Interviewer: The target is a DPANN-group protein of the nucleotidyl transferase AbiEii/AbiGii toxin family: MSKVIPQLFSDVPLFILIILDEKEIFAEKIRALVSRSEARDLYDVWILLNKKVEIDKKLILEKLKEENKRLSDLKLPSKEEYTNNLKQLVSFVPSYEQVKKEVLELIKKIK

The starting antibody Fv is: VH: DVHLQESGPGLVKPSQSLSLTCYVTGYSITEQYFWTWIRQFPGNKLEWMGYIDWDGITEYNPSLKNRISITRDTSKNQFFLKLNSVTAEDTASYYCAAGYVVEGFPLGYWGQGTTLTVSS VL: QIVLTQSPAIMSASPGEKVTLTCSASSTIENGDLYWYQQKPGSSPKLWIYSTSNLASGVPARFSGSGSGTSYSLTISSLEAEDGASYFCHQDENFIITFGGGTKLEIK

A model of the two together, with the target as the first chain:
Amino acid sequence: MSKVIPQLFSDVPLFILIILDEKEIFAEKIRALVSRSEARDLYDVWILLNKKVEIDKKLILEKLKEENKRLSDLKLPSKEEYTNNLKQLVSFVPSYEQVKKEVLELIKKIK
Amino acid sequence: DVHLQESGPGLVKPSQSLSLTCYVTGYSITEQYFWTWIRQFPGNKLEWMGYIDWDGITEYNPSLKNRISITRDTSKNQFFLKLNSVTAEDTASYYCAAGYVVEGFPLGYWGQGTTLTVSS
Amino acid sequence: QIVLTQSPAIMSASPGEKVTLTCSASSTIENGDLYWYQQKPGSSPKLWIYSTSNLASGVPARFSGSGSGTSYSLTISSLEAEDGASYFCHQDENFIITFGGGTKLEIK
Repeated sequence: MSKVIPQLFSDVPLFILIILDEKEIFAEKIRALVSRSEARDLYDVWILLNKKVEIDKKLILEKLKEENKRLSDLKLPSKEEYTNNLKQLVSFVPSYEQVKKEVLELIKKIK
Repeated sequence: DVHLQESGPGLVKPSQSLSLTCYVTGYSITEQYFWTWIRQFPGNKLEWMGYIDWDGITEYNPSLKNRISITRDTSKNQFFLKLNSVTAEDTASYYCAAGYVVEGFPLGYWGQGTTLTVSS
Repeated sequence: QIVLTQSPAIMSASPGEKVTLTCSASSTIENGDLYWYQQKPGSSPKLWIYSTSNLASGVPARFSGSGSGTSYSLTISSLEAEDGASYFCHQDENFIITFGGGTKLEIK
């Protein structure tokens, strides 16, 4: 069972550890979005998508299977939930319409 | 199961507006579906007109965007089509349909359709 | 927006024959999703194939779908009399929906 949190920061440069973890982080955020449908999760998936983090389809599906979930179980947060929750967390809240469309296109490609 | 049924006037005069209602049962229109209007012309060509989603956000066919309005009433579980300034070219069978968000737009649920004629 | 072209517009075939209907896109369908609908006279369209190759519920196994990029097909391995209908392809790239012009399949 893999661990999300790096336990070793020895002589490996931090940016290399971040790069090595990004596929795992992206897959974990997609799993979280499917499992709990929170505004933070939608935002975080969108951020990683815009950073061009590589998508590991197999890893995403494996993480969902570990919780007996499928991509089709996804229920997005509403516009109201998204806007209200993110206003308190980030200084700039990207448009819900843009975030929703881009994340849904990503989900369609993971199939 | 989602069930959809269209209702409208059947006949509309040129330059007027057509108005259609889609009655939805089996699910709430706040469920995460794209609540969609499609029309089929004489000669069988299908045209997507637009949708309203579970948050009330709309998307329209660019060719219709100056004339079309799609709205909803969540308390009645209905969504509506309005098309302004109609001509004989708007004569068609009109369908409401629903597609599930996460699987793309596989329009798995269709109403039976209602024919609308634009005639002088 | 992506234009879908279906050919042939009308096709006749006999029971037992293999039939292939085509759908060509004006540009690549990046999400890989192409849909097929069957429509019989007097009825609304029915979802037949989704995501290019997946059969909708209740669709006979003699149907299959394939394709990628700009070229897609619906194939009936051994035609049955009940398969006479119009078939439409559909795509939803960027949440803008377009349909092909349809192929009417007539049973001889």

Designer: Every structure and outcome here is a computer's prediction, with no laboratory measurement behind it.

Interviewer: With heavy chain (HC) and light chain (LC) each numbered sequentially, what comes of HC Asp55 to Gly plus LC Asp92 to Thr?

Designer: The start has no reliable pose, so neither loop residue has known partners. Predicted binding is weaker. The pose stays uncertain, and neither change can be blamed individually.

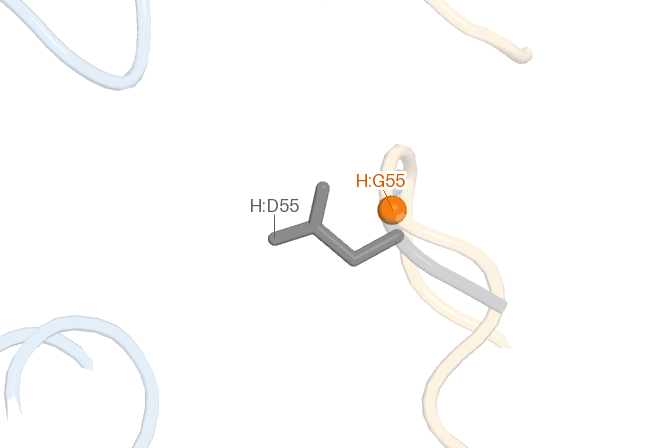
HC Asp55 to Gly, with the old binder laid onto the new pose and no target residue near enough to draw; close-ups show old side chains gray, new ones orange and target residues blue. Each close-up shows one of several predicted models, with close polar atoms joined by dashes; the description keeps to bonds found in a majority of the models.

Interviewer: What about HC Trp54 to Ile, in CDR-H2?

Designer: Its contacts are also unknown. The calculation disfavors the smaller side chain, and no dependable pose emerges to explain why.

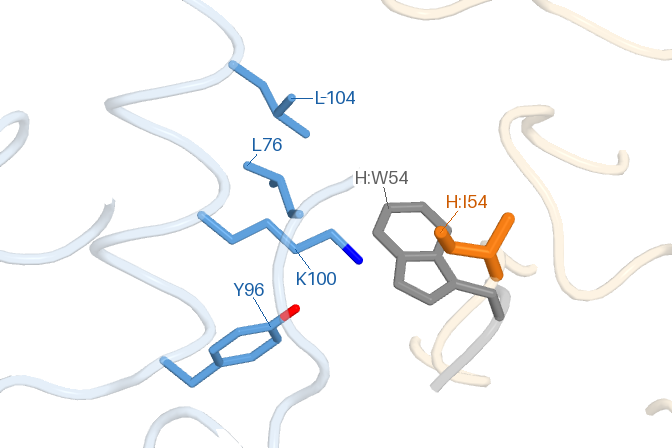
HC Trp54 to Ile, with target Leu76, Tyr96, Lys100 and Leu104.

Interviewer: And its neighbor, HC Asp53 to Tyr?

Designer: Again there are no established partners. Trading the acid for a ring is predicted to be deleterious, and the placement remains unresolved.

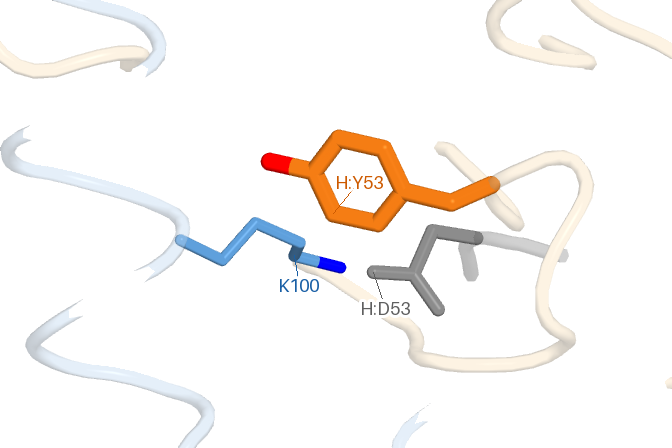
HC Asp53 to Tyr, with target Lys100.

Interviewer: Suppose HC Gln32 to Asn comes with HC Glu59 to Tyr?

Designer: These sit in CDR-H1 and CDR-H2, with no assignable contacts. The pair is disfavored by the calculation. The pose is still unreliable, and the start remains the incumbent.

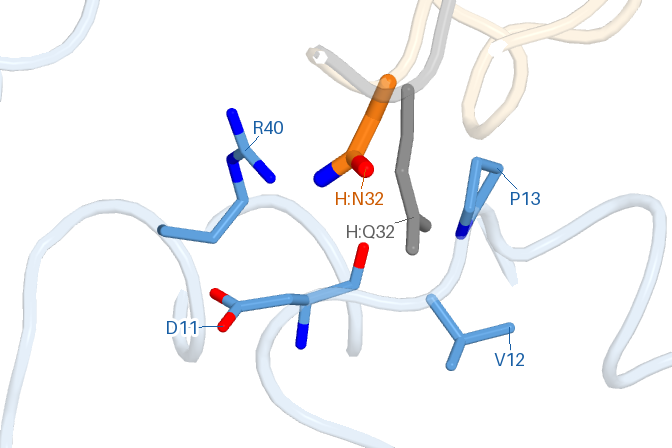
HC Gln32 to Asn, with the old binder laid onto the new pose, near target Asp11, Val12, Pro13 and Arg40.

Interviewer: How does HC Val101 to Ala fare?

Designer: This CDR-H3 valine has no defined partner. The modelled interface improves, and this design becomes the incumbent. A pose now emerges, with the alanine grazing target Leu104. The branched valine may crowd the loop or restrict its shape.

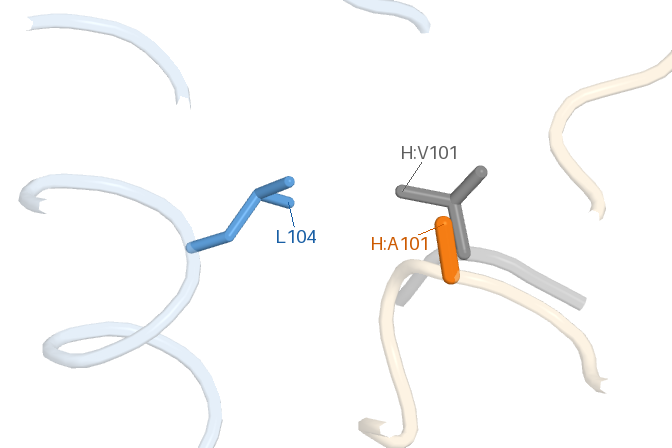
HC Val101 to Ala, with target Leu104.

Interviewer: On that background, what does HC Asp55 to Glu do?

Designer: The aspartate hydrogen-bonds to target Tyr96 and forms a salt bridge with target Lys100. The change is predicted to be neutral and is not kept. The longer glutamate lies against target Ser78 instead, while HC Ile57 leaves target Tyr96 and LC Asn31 leaves target Lys108. The contacts alone don't explain the tie.

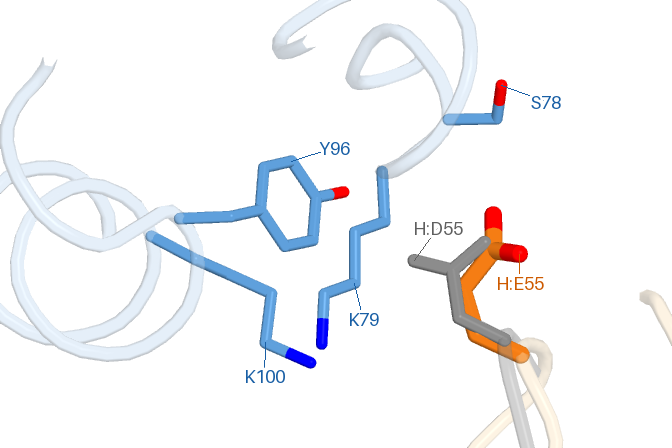
HC Asp55 to Glu, with target Ser78, Lys79, Tyr96 and Lys100.

Interviewer: And HC Tyr51 to Pro?

Designer: The tyrosine only brushes target Lys101. Predicted binding is far weaker, and the pose becomes unreliable. Proline constrains the backbone and lacks an amide hydrogen, so it may distort the base of CDR-H2.

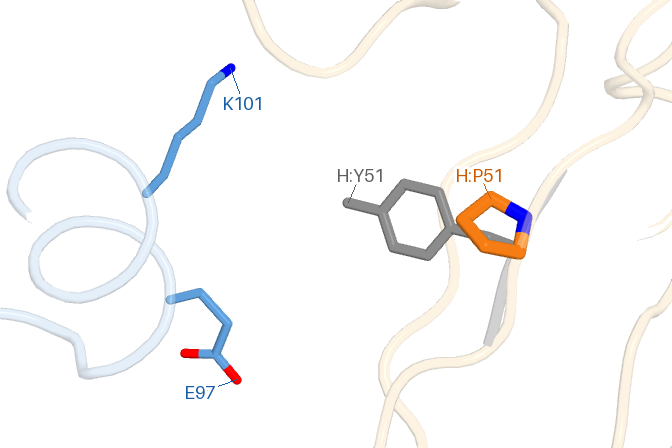
HC Tyr51 to Pro, with target Glu97 and Lys101.

Interviewer: What happens with LC Asn31 to Ser?

Designer: In CDR-L1, the asparagine hydrogen-bonds to target Glu105 and rests on target Lys108. Predicted binding is about the same, so the incumbent stays. Serine keeps the lysine contact without the hydrogen bond, and LC Phe95 slips off target Lys101. That bond seems dispensable.

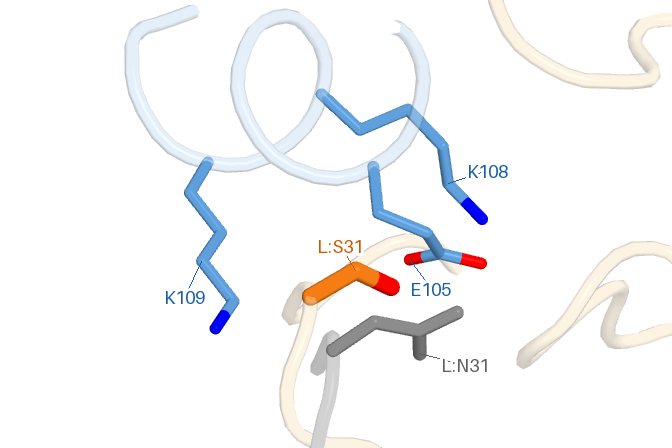
LC Asn31 to Ser, with target Glu105, Lys108 and Lys109.

Interviewer: What about HC Phe34 to Leu together with HC Gly104 to Trp?

Designer: The CDR-H1 phenylalanine skims target Leu104, and the CDR-H3 glycine skims target Lys108. The modelled interface deteriorates sharply, leaving no trustworthy pose. Losing one ring could leave a gap and adding another could cause crowding, but the effects can't be separated.

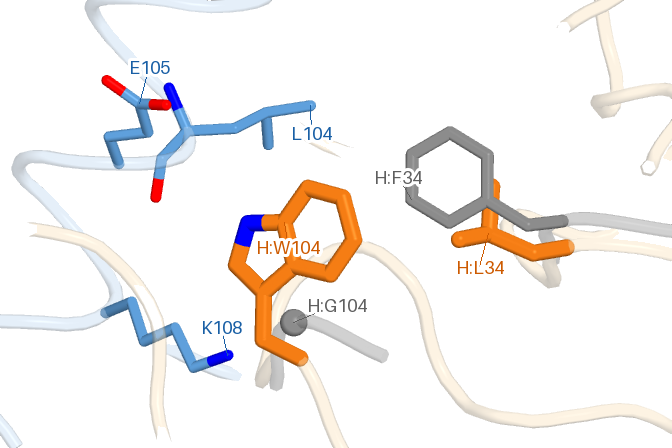
HC Gly104 to Trp and HC Phe34 to Leu, with target Leu104, Glu105 and Lys108.

Interviewer: And LC Phe95 to Asp, in CDR-L3?

Designer: The ring lies across target Lys101, Leu104 and Glu105. The calculation disfavors the change, and the pose is no longer dependable. Aspartate probably cannot cover the leucine and the nonpolar stems of its neighbors, and the glutamate may repel it.

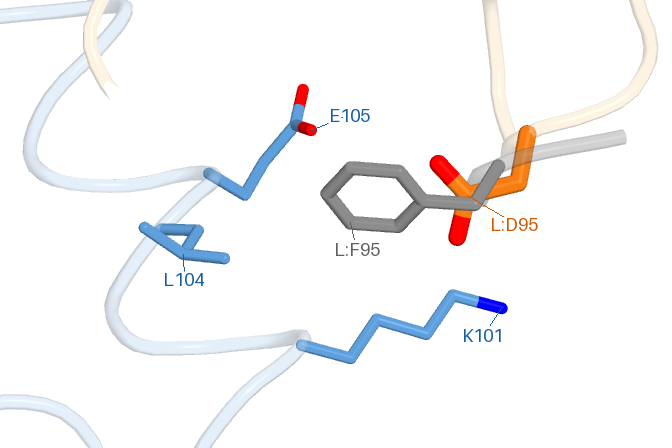
LC Phe95 to Asp, with target Lys101, Leu104 and Glu105.

Interviewer: Does LC Asn54 to Tyr make a difference?

Designer: This CDR-L2 residue has no consistent contact with the target. The change is predicted to be neutral, and the incumbent stands. Tyrosine finds no steady partner either, suggesting a position outside the interface.

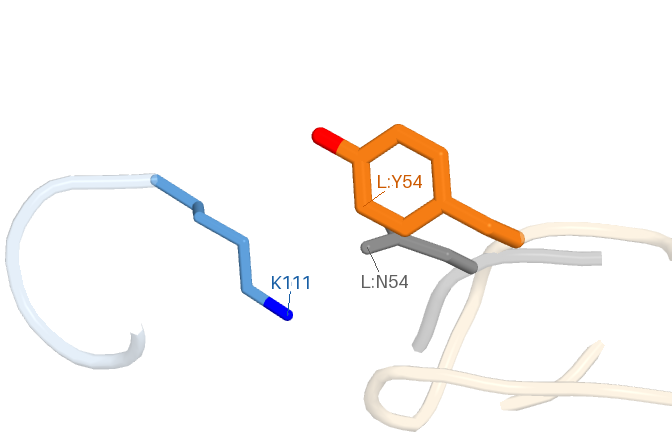
LC Asn54 to Tyr, with target Lys111.

Interviewer: What follows from LC Asp92 to Lys?

Designer: This CDR-L3 aspartate forms a salt bridge with target Lys108. Predicted binding is much weaker, with no reliable pose. Reversing the charge probably turns attraction into repulsion. The earlier threonine also removed this acid, though alongside another change.

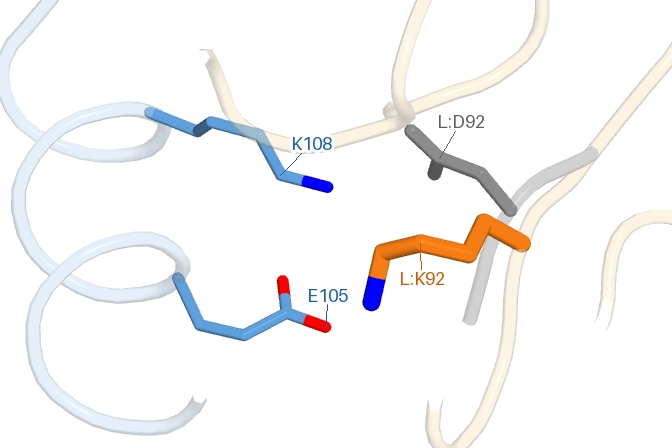
LC Asp92 to Lys, laid onto the earlier design's pose, with target Glu105 and Lys108.

Interviewer: And HC Phe34 to Ser, by itself?

Designer: The ring makes only that glancing contact with target Leu104. The change is strongly disfavored by the calculation, and the pose loses definition. The ring may support the antibody's own loops, which would also fit the result of the design containing leucine here.

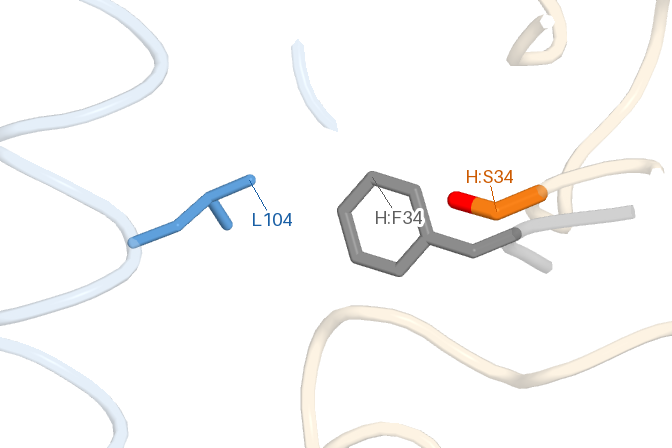
HC Phe34 to Ser, with target Leu104.

Interviewer: What about HC Gly99 to Ala?

Designer: At the base of CDR-H3, the glycine has no lasting target contact. Predicted binding is stronger, making this the incumbent. Alanine has no such contact either, but LC Asn31 leaves target Lys108 and hydrogen-bonds to target Lys109, while LC Asn94 loses a backbone hydrogen bond with target Glu105. The benefit is probably indirect, perhaps from a less flexible loop.

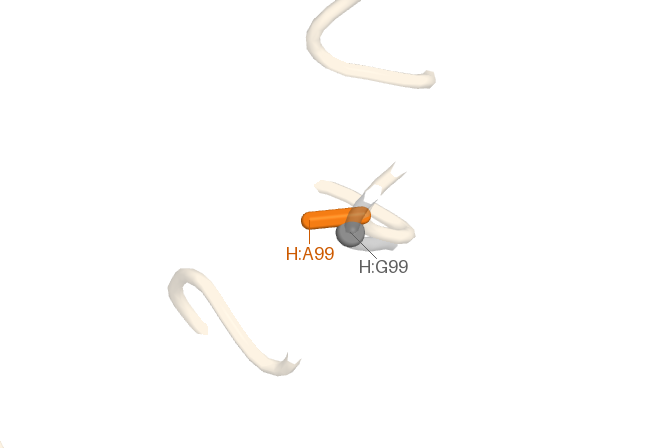
HC Gly99 to Ala, with no target residue near enough to draw.

Interviewer: With that in place, what does HC Ala101 to Val do?

Designer: The alanine just reaches target Leu104. Restoring valine is predicted to be highly deleterious, although it touches that leucine just as lightly. HC Gln32 loses its hydrogen bond to the target's Leu74 backbone, and HC Asp55 parts from target Tyr96 and Lys100. In exchange, HC Trp54 meets target Leu76, LC Asn31 bonds to target Glu105, and LC Asp33 meets target Lys108. The extra bulk seems to shift how the whole antibody sits.

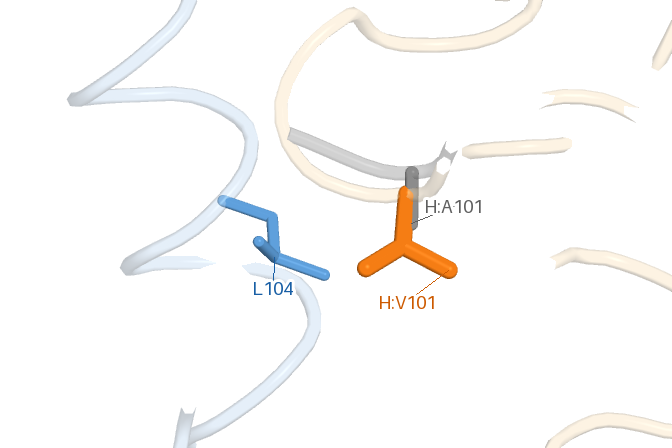
HC Ala101 to Val, with target Leu104.

Interviewer: How does HC Asp53 to Tyr fare on this incumbent?

Designer: Here the aspartate has a salt bridge to target Lys100. The modelled interface deteriorates greatly, and no credible pose remains. The direction matches the earlier result, suggesting this position needs a compact acid.

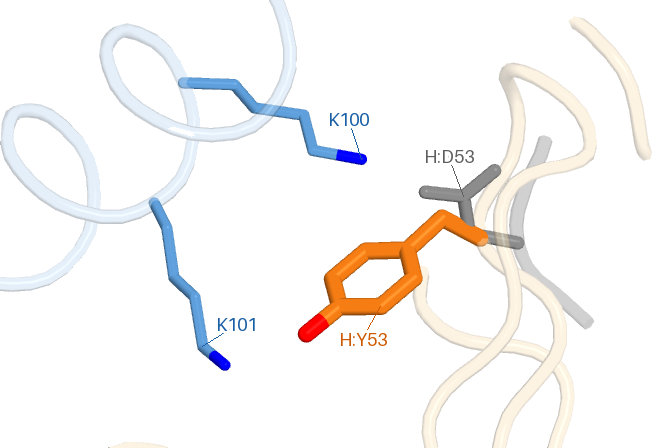
HC Asp53 to Tyr, with target Lys100 and Lys101.

Interviewer: And HC Glu59 to Trp?

Designer: The glutamate pairs with target Lys101. Predicted binding is far weaker. Tryptophan rests against that lysine, LC Asp33 gains a salt bridge to target Lys108, and LC Asn31 loses its bond to target Lys109. Packing apparently cannot replace the charge pair, consistent with the earlier design carrying tyrosine here.

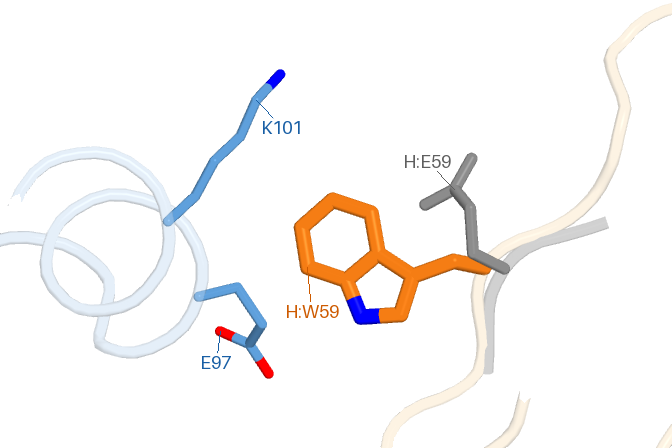
HC Glu59 to Trp, with target Glu97 and Lys101.

Interviewer: What about HC Asp55 to Glu combined with HC Ile57 to Asp?

Designer: The aspartate packs against and hydrogen-bonds to target Tyr96, and pairs with target Lys100. The isoleucine lies on target Tyr96 and Glu97. The calculation favors the pair, which becomes the incumbent.

HC Glu55 now contacts target Ser78, Lys79 and Tyr96, hydrogen-bonding to the Lys79 backbone. HC Asp57 forms salt bridges with target Lys79 and Lys100, and HC Trp54 settles on target Leu76. The new acid may take over the lysine that position 55 releases, outweighing the like charge of target Glu97 near HC Asp57 and HC Glu59. Glutamate alone was neutral on an earlier incumbent, but HC Asp57 never appears alone, so the credit stays with the pair.

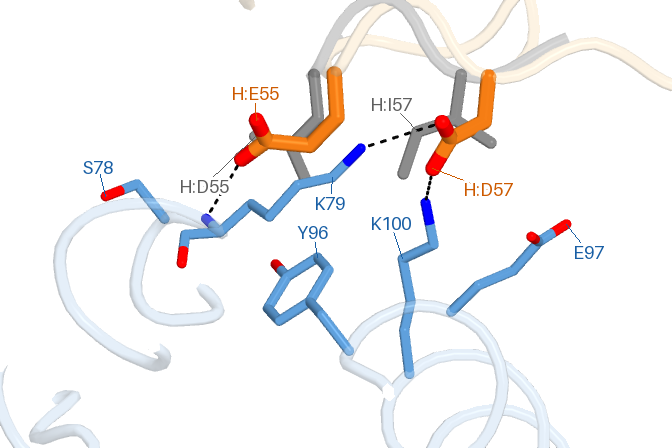
HC Asp55 to Glu and HC Ile57 to Asp, with target Ser78, Lys79, Tyr96, Glu97 and Lys100.

Interviewer: Which design is best overall?

Designer: That one, carrying HC Asp55 to Glu, HC Ile57 to Asp, HC Gly99 to Ala and HC Val101 to Ala. Its predicted binding is far stronger than the start's, though the modelled interface is only moderately certain. Its sequence is: VH: DVHLQESGPGLVKPSQSLSLTCYVTGYSITEQYFWTWIRQFPGNKLEWMGYIDWEGDTEYNPSLKNRISITRDTSKNQFFLKLNSVTAEDTASYYCAAAYAVEGFPLGYWGQGTTLTVSS VL: QIVLTQSPAIMSASPGEKVTLTCSASSTIENGDLYWYQQKPGSSPKLWIYSTSNLASGVPARFSGSGSGTSYSLTISSLEAEDGASYFCHQDENFIITFGGGTKLEIK

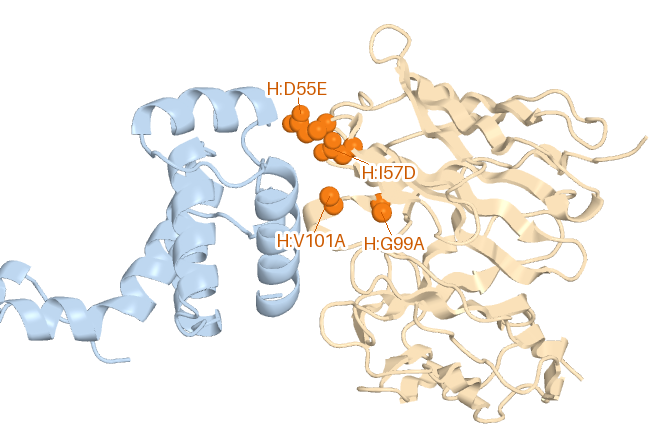
The whole final complex, with the target pale blue, the binder pale orange and side chains that differ from the start as orange spheres.

Interviewer: So what does this target want from a binder?

Designer: The predictions favor acids facing its lysines: HC Asp53 for target Lys100, HC Asp57 for Lys79 and Lys100, HC Glu59 for Lys101, and LC Asp92 for Lys108. HC Glu31 also pairs with target Lys75, though it is never varied.

They favor aromatic rings over the nonpolar patches, with LC Phe95 on the stems of target Lys101 and Glu105, and HC Trp54 on target Leu76 and Lys100. The target's exposed backbone takes hydrogen bonds from HC Gln32 at Leu74 and Leu76, HC Glu55 at Lys79, and HC Tyr100 at Ser72. In CDR-H3, alanine is preferred at HC 99 and 101.

The calculation disfavors replacing the salt-bridging acids with rings or a positive charge, putting an acid at LC 95, and restoring valine at HC 101. It also favors keeping HC Phe34 and HC Tyr51, which hardly touch the target but may hold the binding loops in shape.